User: An arginine on a helix of the Streptomyces peptide transporter permease SapC meets both CDR1 and CDR2 of my starting nanobody. What surrounds it?

The target sequence: MKTSKAILIATATVAVGILNAGRLQRGRTELAEKHHQETIELSREQHQQRLRLDTAALHQRLLAAIATDPEHCEIWNKGDITPEELANMVRVNRQISLNHLTFELGLTSPEKLLVQARSLMERPIVRDFWGKTRDFRSQESDGEATQTFIEILDREYAAAATEKPVVNTVA

The starting nanobody: QLQLVESGGGLVQAGGSMRLSCAASGSETDIRQGWHRQAPGKQRELVAAIGTIRINYDDSVKGRFTISRDNTKNTVYLQMNSLKVEDTAVYYCARKAIADKYVERYWGQGTQVTVSS

In silico complex, binder last:
């Protein structure tokens, strides 16, 4: 009788211990799987950012090649502008595209972009390019970052367009 | 910080007109300003927005509503003409502005517009 009760109690204690070990192992497995899924997602995000950066670098090299070779420029000429005018538009486009990319990636703050945009819009050739192309950029892209980028450049474009020259009459 | 105060709401008969005002206090670099509205049981929706160059309207208000801005008073207006019962809503002004390293969106408290038949 005492031996049978002792065996039953010991068996129940071992069974509870096995169930508790199973709960702990399940919890560890679920946490490990959650961490694995988070790591996979981060890796995918980093890979996509790398692909975007590499693609942008290739695009920048193409624009540079077009801008430095007038005969190459003529392939892309859409209108009655000179090869030199087209090359200059491509150079401006290259700069603005870089500013857009660095902003979209979060490498440039909105405040820093405002300063960069002000500097860009001081040049008449940049204002001419932006005035001709901003509507097209707006139509081709969506997403909050691109809309914000365009709004900041529009602000500095408009400010520079209304600026009156300071006339110094002292000889 | 930027604070927005709406005014001009109230009761108006259908076919009537009303002008809402949104005055801002504080010194932020504004990049886009606008009006949204929320009718009972519906989600908040854009009504009109004004940037430096471009103005946008919801299709339901085109030709009836006009957004404008007075930069010397730091105030944005919404002129609402030919009002309909369906225009009844709480109207919120909103601003998108640069705050340090971020673009932030600021909301007013809202003003009730009620259009009676």
């Amino acid at each position: 009788m005492k031996t049978s009760k002792a065996i039953l109690i010991a068996t129940a204690t071992v069974a509870v211990g096995i169930l508790n070990a199973g709960r702990l192992q399940r919890g560890r497995t679920e946490l490990a799987e959650k961490h694995h899924q988070e790591t996979i997602e981060l890796s995918r995000e980093q890979h996509q950012q790398r692909l975007r950066l590499d693609t942008a670098a290739l695009h920048q090299r193409l624009l540079a090649a077009i801008a430095t070779d007038p005969e190459h420029c003529e392939i892309w000429n859409k209108g009655d502008i000179t090869p030199e005018e087209l090359a200059n538009m491509v150079r401006v486009n290259r700069q603005i595209s870089l500013n857009h990319l660095t902003f979209e990636l979060g490498l440039t703050s909105p405040e820093k972009l405002l300063v960069q945009a002000r500097s860009l819009m001081e040049r008449p050739i940049v204002r001419d390019f932006w005035g001709k192309t901003r509507d097209f950029r707006s139509q081709e892209s969506d997403g909050e970052a691109t809309q914000t980028f365009i709004e900041i450049l529009d602000r500095e474009y408009a400010a520079a367009a209304t600026e009156k020259p300071v006339v110094n009459t002292v000889a | 910080q930027l604070q927005l105060v709406e005014s001009g709401g109230g009761l108006v008969q259908a076919g009537g007109s009303m002008r809402l005002s949104c005055a801002a206090s504080g010194s932020e670099t504004d990049i886009r300003q606008g009006w949204h509205r929320q009718a009972p049981g519906k989600q908040r929706e854009l009504v009109a927005a004004i940037g430096t160059i471009r103005i946008n309207y919801d299709d339901s208000v085109k030709g009836r509503f006009t957004i404008s801005r007075d930069n010397t008073k730091n105030t944005v207006y919404l002129q609402m003409n030919s009002l309909k019962v369906e225009d009844t809503a709480v109207y919120y002004c909103a601003r998108k502005a640069i705050a340090d390293k971020y673009v932030e969106r600021y909301w007013g408290q809202g003003t009730q517009v009620t259009v009676s038949s």

Reply: That is the target's R155, numbering each chain sequentially rather than by an antibody scheme. The mostly helical site also includes acidic E144, E151 and D154, basic R134, and nonpolar P110, L114 and I152. None of these nanobodies has been made or assayed, so every structure and outcome is a prediction.

User: What happens with I31N and I53M in the first round?

Reply: The binder's I31, in CDR1, rests on target I152, while I53, in CDR2, lies against target R134, D154 and Y157. The pair scores below the starting design, which remains the current lead. No reliable pose emerges. Asparagine may be too polar for its nonpolar neighbour, but either edit could be responsible.

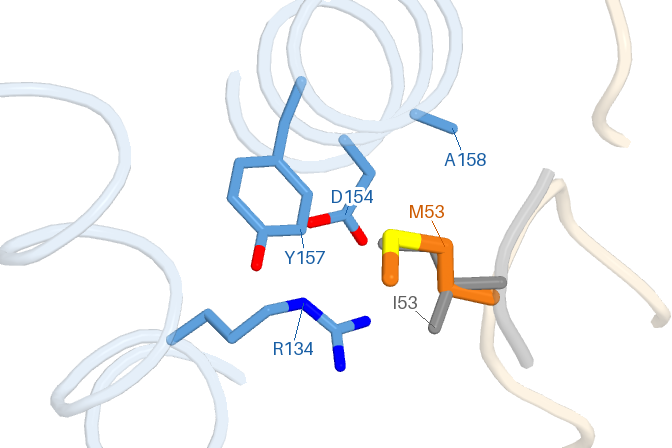
I53M near target R134, D154 and Y157, with the old side chain gray, the new one orange and target residues blue. These views use one predicted model apiece and draw its polar contacts as dashes; the description keeps to bonds found in a majority of the models.

User: What about I98K?

Reply: I98, in CDR3, nestles among target P110, E111, L114 and I152. With lysine there, the design scores below the current lead and cannot be placed with confidence. Putting a charge into this largely nonpolar patch probably costs more than the nearby glutamate repays.

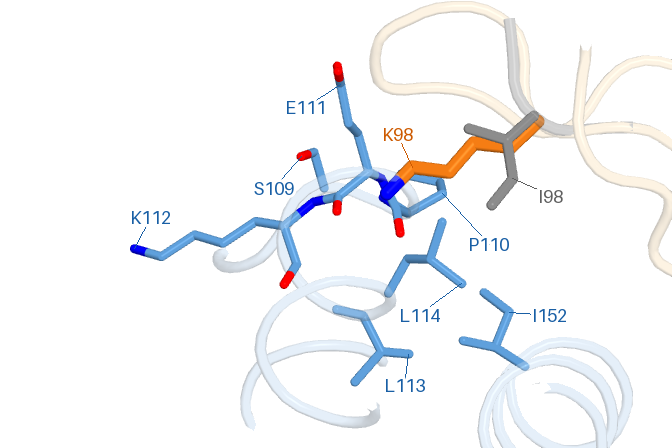
I98K laid onto the earlier design's pose, near target P110, E111, L114 and I152.

User: And D100N with V103W?

Reply: In CDR3, D100 grazes target E111 and V103 sits against target P110. This variant scores below the current lead. Its pose is uncertain, so contacts offer no explanation, though tryptophan may be too large for the valine's space.

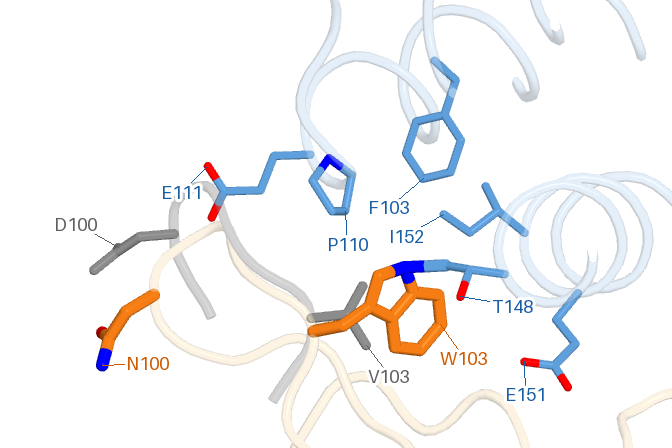
V103W and D100N with target P110, E111, T148 and I152.

User: How do D100R and Y102L fare?

Reply: Both positions are peripheral, with D100 skimming target E111 and Y102 skimming target P110. The result is about level with the current lead, so neither edit is kept. R100 finds no lasting partner and L102 stays marginal. Binder V103 gains contact with target T148, and binder R105 forms a salt bridge with target E144, without evident net benefit.

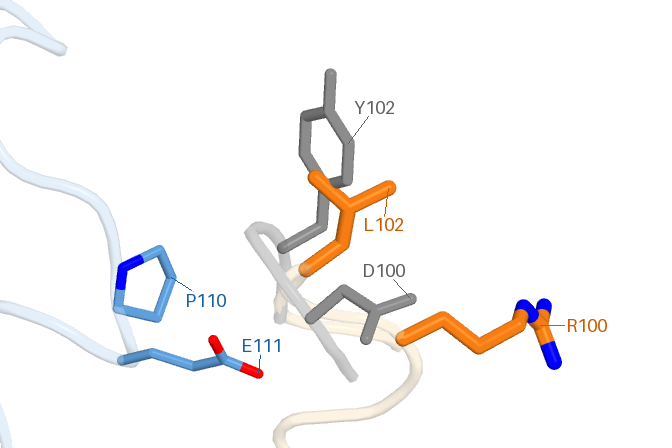
D100R and Y102L beside target P110 and E111.

User: What does R105Y do alone?

Reply: In the current lead, CDR3's R105 has no consistent contact with the target. The variant scores far above that design and takes its place. Y105 hydrogen-bonds to target E144. The binder's I31 and K96 also come to lie against target E151, and K96 gains a hydrogen bond to target T148. The rigid ring probably presents its hydroxyl more steadily than flexible arginine presents its charge, helping the neighbouring residues settle.

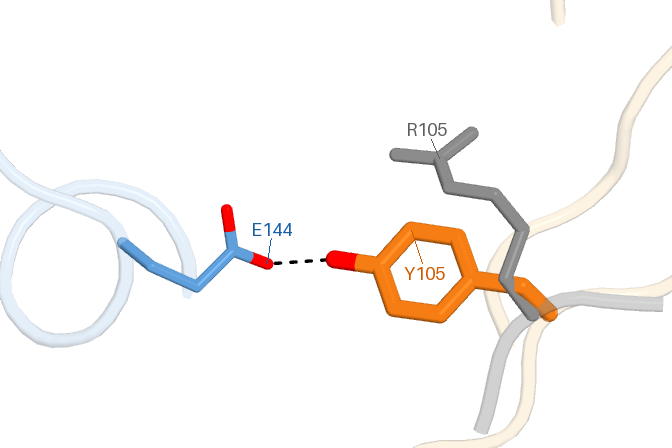
R105Y beside target E144.

User: Suppose the next round brings R54Q and Y105L.

Reply: R54, in CDR2, forms salt bridges with target D135 and D154 but sits near the like charge of target R134. Y105 has its hydrogen bond to target E144. The pair scores roughly even with the current lead, which stays. The pose shifts, Q54 hydrogen-bonds to target R134 and S138, and binder T52 meets target D154. Meanwhile, L105 has no stable contact and binder K96 loses its salt bridge to target E144. Gains in CDR2 may offset losses in CDR3.

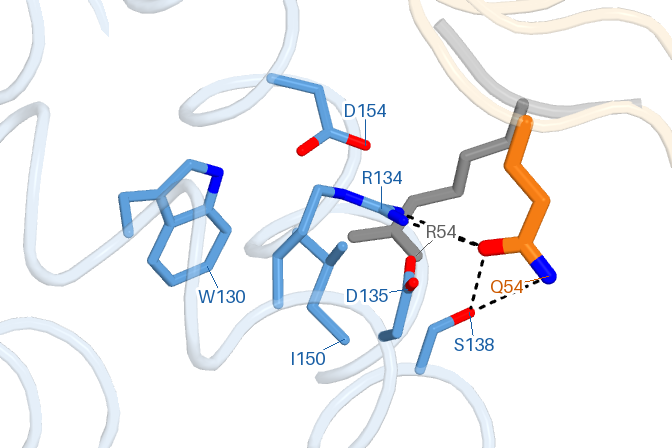
R54Q among target R134, D135, S138 and D154.

User: What about I31T with R54Y?

Reply: I31 now lies against target E151 and I152, and R54 sits among target R134, D135 and D154. Together the edits score below the current lead. T31 hydrogen-bonds to target E151 but no longer covers I152, while Y54 leans on target R134. Lost nonpolar contact is a plausible cause, although the tyrosine could contribute.

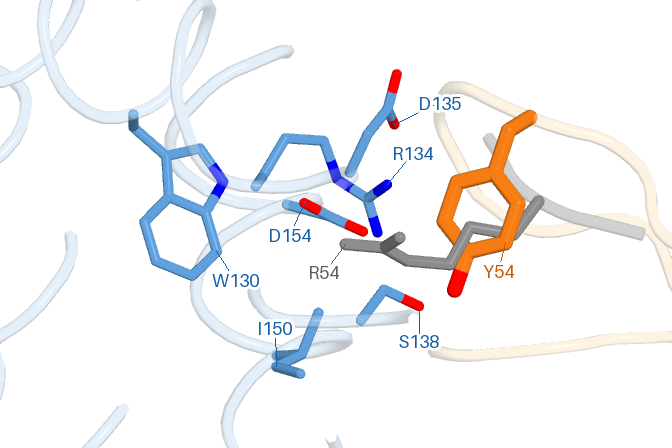
R54Y among target R134, D135 and D154.

User: And D30E with R54T?

Reply: D30, in CDR1, makes a backbone hydrogen bond to target R155. R54 still pairs with target D135 and D154, close to R134. This combination scores above the current lead, and both edits carry forward. E30 keeps the backbone bond, and T54 only brushes target R134. Binder T52 gains contact with target D154, as does binder I98 with target E111. A small neutral residue may relieve repulsion between the arginines, but its effect cannot be separated from that of D30E.

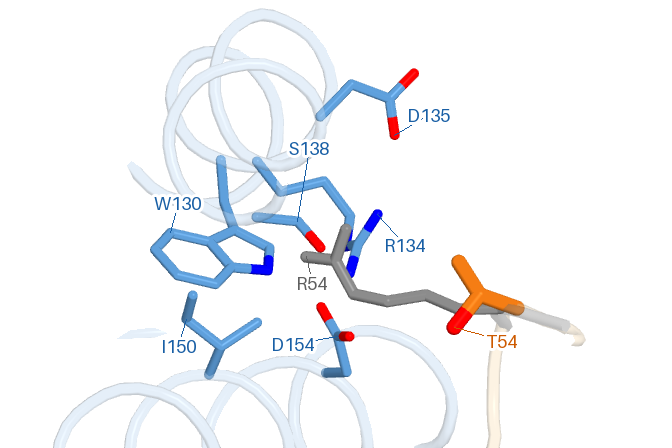
R54T near target R134, D135 and D154.

User: How about I31Y and R32N?

Reply: I31 covers target E151 and I152. Its CDR1 neighbour R32 lies along target E151, forms a salt bridge with it and hydrogen-bonds to target Q147. The variant scores far below the current lead, with no dependable pose. Crowding from the tyrosine, loss of the charge pair, or both could explain the drop.

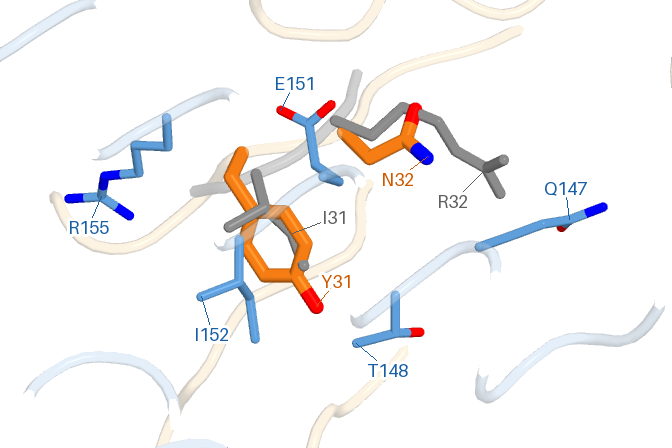
I31Y and R32N with target Q147, E151 and I152.

User: What comes of T52A and D100G?

Reply: T52, in CDR2, rests on target D154 and R155, while D100 just reaches target E111. Scoring above the current lead, this design replaces it. A52 and G100 keep those same contacts, and binder R32 loses its hydrogen bond to target Q147, so the contacts don't explain the gain. Glycine might help by removing an acid near a glutamate or freeing the loop, but neither edit is isolated.

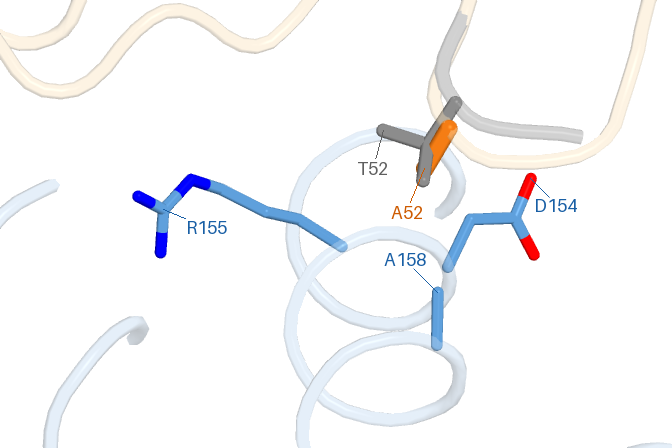
T52A against target D154, R155 and A158.

User: What if that alanine then changes, with A52Y?

Reply: A52 sits on target D154 and R155. Tyrosine scores about the same, so alanine stays. Y52 keeps both contacts and reaches target A158, but binder T29 loses touch with target L114. There seems to be room for a ring here, with no net reward.

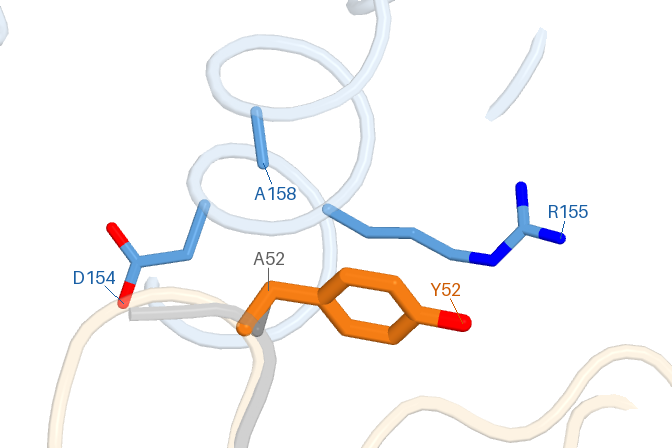
A52Y against target D154, R155 and A158.

User: How does a round with T29Y and K96G go?

Reply: T29, in CDR1, touches target L114 and R155. K96, in CDR3, forms salt bridges with target E144 and E151 and a hydrogen bond with T148. The edited design scores below the current lead. Y29 keeps its contacts and adds a hydrogen bond to target E156, while G96 holds nothing steadily. In a shifted pose, binder R32 picks up target E144 and T148, and binder G100 bonds backbone to backbone with target E111. These additions probably fail to replace the lysine, though T29Y may share the blame.

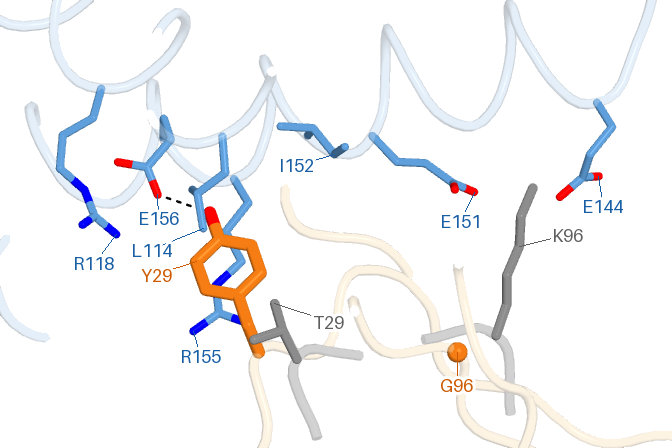
T29Y and K96G with target L114, E144, E151, R155 and E156.

User: What about I53M with I98V?

Reply: I53 lies against target R134, D154 and Y157, and I98 against target P110, E111, L114 and I152. This pair scores on a par with the current lead and is not adopted. All those contacts persist, and binder G100 gains a backbone hydrogen bond with target E111. Both positions appear to accept modest aliphatic changes, which points toward I31N as the likelier problem in the first round.

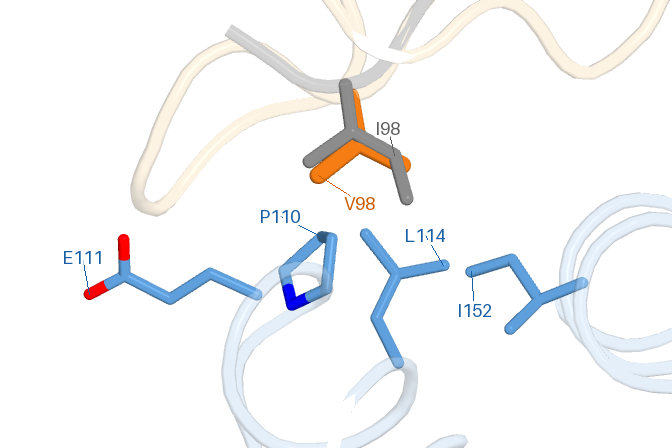
I98V among target P110, E111, L114 and I152.

User: And G100P with Y105W?

Reply: G100 lightly touches target E111, and Y105 hydrogen-bonds to target E144. The outcome is a design that scores below the current lead. P100 remains peripheral and W105 merely grazes target E144, although binder V103 gains contact with target T148. Losing the hydroxyl's bond is a likely cost, and proline may also constrain the loop.

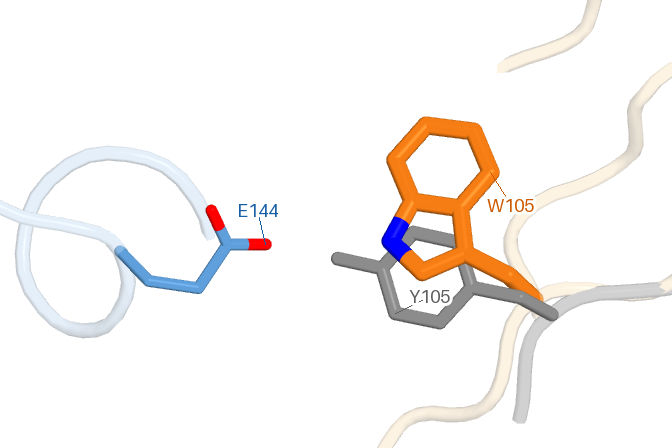
Y105W beside target E144.

User: What do K101N and Y102R do?

Reply: In CDR3, K101 skims target S109, P110 and E111, and Y102 skims P110. The variant scores neither clearly above nor below the current lead, which stands. N101 still brushes target S109 and P110, and R102 brushes P110. These side chains probably engage too little for their chemistry to matter much.

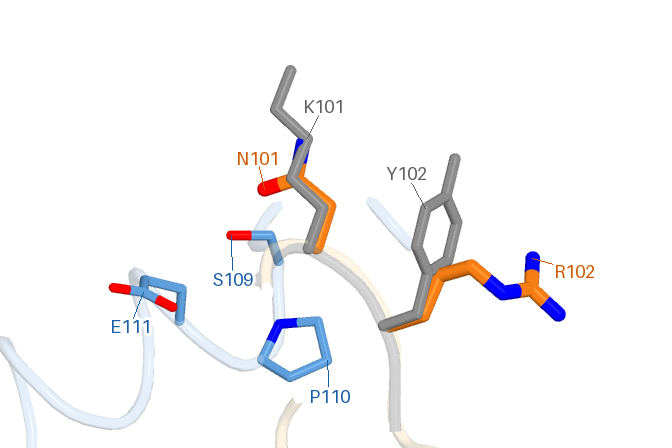
K101N and Y102R near target S109, P110 and E111.

User: How about I53F and I98L?

Reply: I53 meets target R134, D154 and Y157, while I98 occupies the patch of target P110, E111, L114 and I152. These edits score below the current lead. F53 retains its partners, but L98 loses target E111 and binder A52 comes away from target R155. The ring's bulk or leucine's different branching may disturb the fit, even though both are hydrophobic.

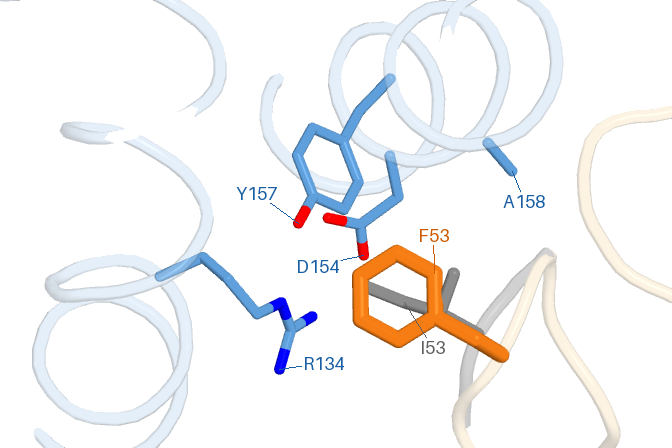
I53F against target R134, D154 and Y157.

User: And I31L with I53L?

Reply: I31 rests on target E151 and I152, and I53 on target R134, D154 and Y157. The leucines score about level with the current lead and are not retained. L31 preserves its contacts, while L53 gives up only target R134. Similar size and nonpolar character seem sufficient at these positions.

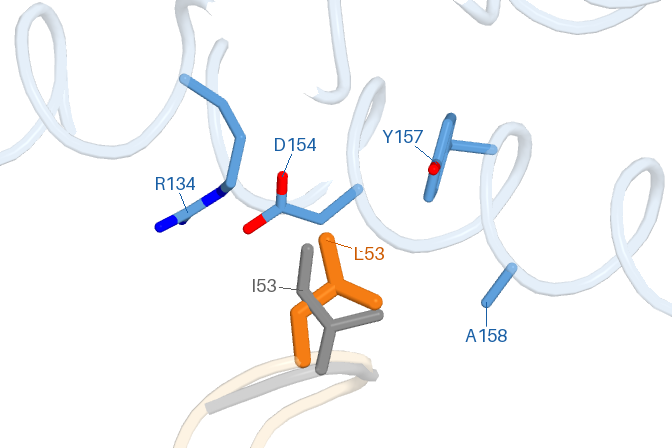
I53L near target R134, D154 and Y157.

User: Which design comes out best overall?

Reply: It is the one from the tenth round, carrying D30E, T52A, R54T, D100G and R105Y. It scores far above the start, and its interface is predicted with confidence.

Its sequence: QLQLVESGGGLVQAGGSMRLSCAASGSETEIRQGWHRQAPGKQRELVAAIGAITINYDDSVKGRFTISRDNTKNTVYLQMNSLKVEDTAVYYCARKAIAGKYVEYYWGQGTQVTVSS

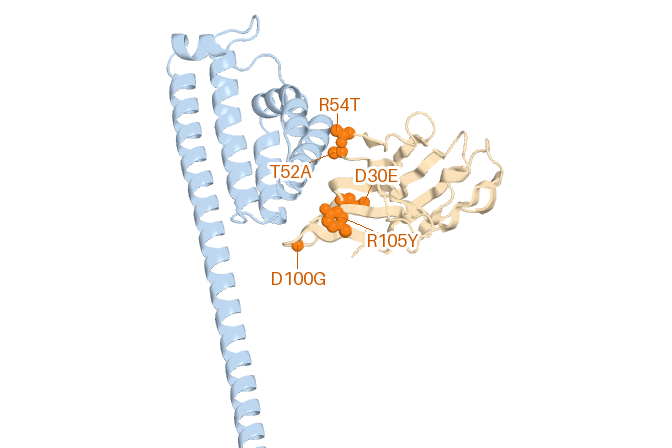
The whole final complex, with the target pale blue, the binder pale orange and side chains that differ from the start as orange spheres.

User: So what does this target want from a binder?

Reply: The predictions favor well-placed partners for its glutamates: binder R32 at target E151, binder K96 spanning target E144, T148 and E151, and binder Y105 hydrogen-bonding to target E144. That tyrosine is the only gain traced to a single edit, and neither leucine nor tryptophan reproduces its bond. Support for the basic residues comes from paired edits and is less certain.

They also favor medium aliphatic side chains on the binder: isoleucine or leucine at 31 over target I152, isoleucine, leucine or methionine at 53 beside target Y157, and isoleucine or valine at 98 in the patch around target L114, with binder V103 nearby on target P110. Target R155 is held by binder T29, a backbone bond from 30, and position 52, where alanine is enough. The best design has small neutral residues at 54 and 100, near target R134 and E111 respectively, while binder positions 101 and 102 look permissive.

The predictions argue against lysine at binder position 98. More tentatively, since these edits come in pairs, they disfavor polar or aromatic residues at 31, large rings at 53 or 103, proline at 100, and removing the positive charge at 32 or 96.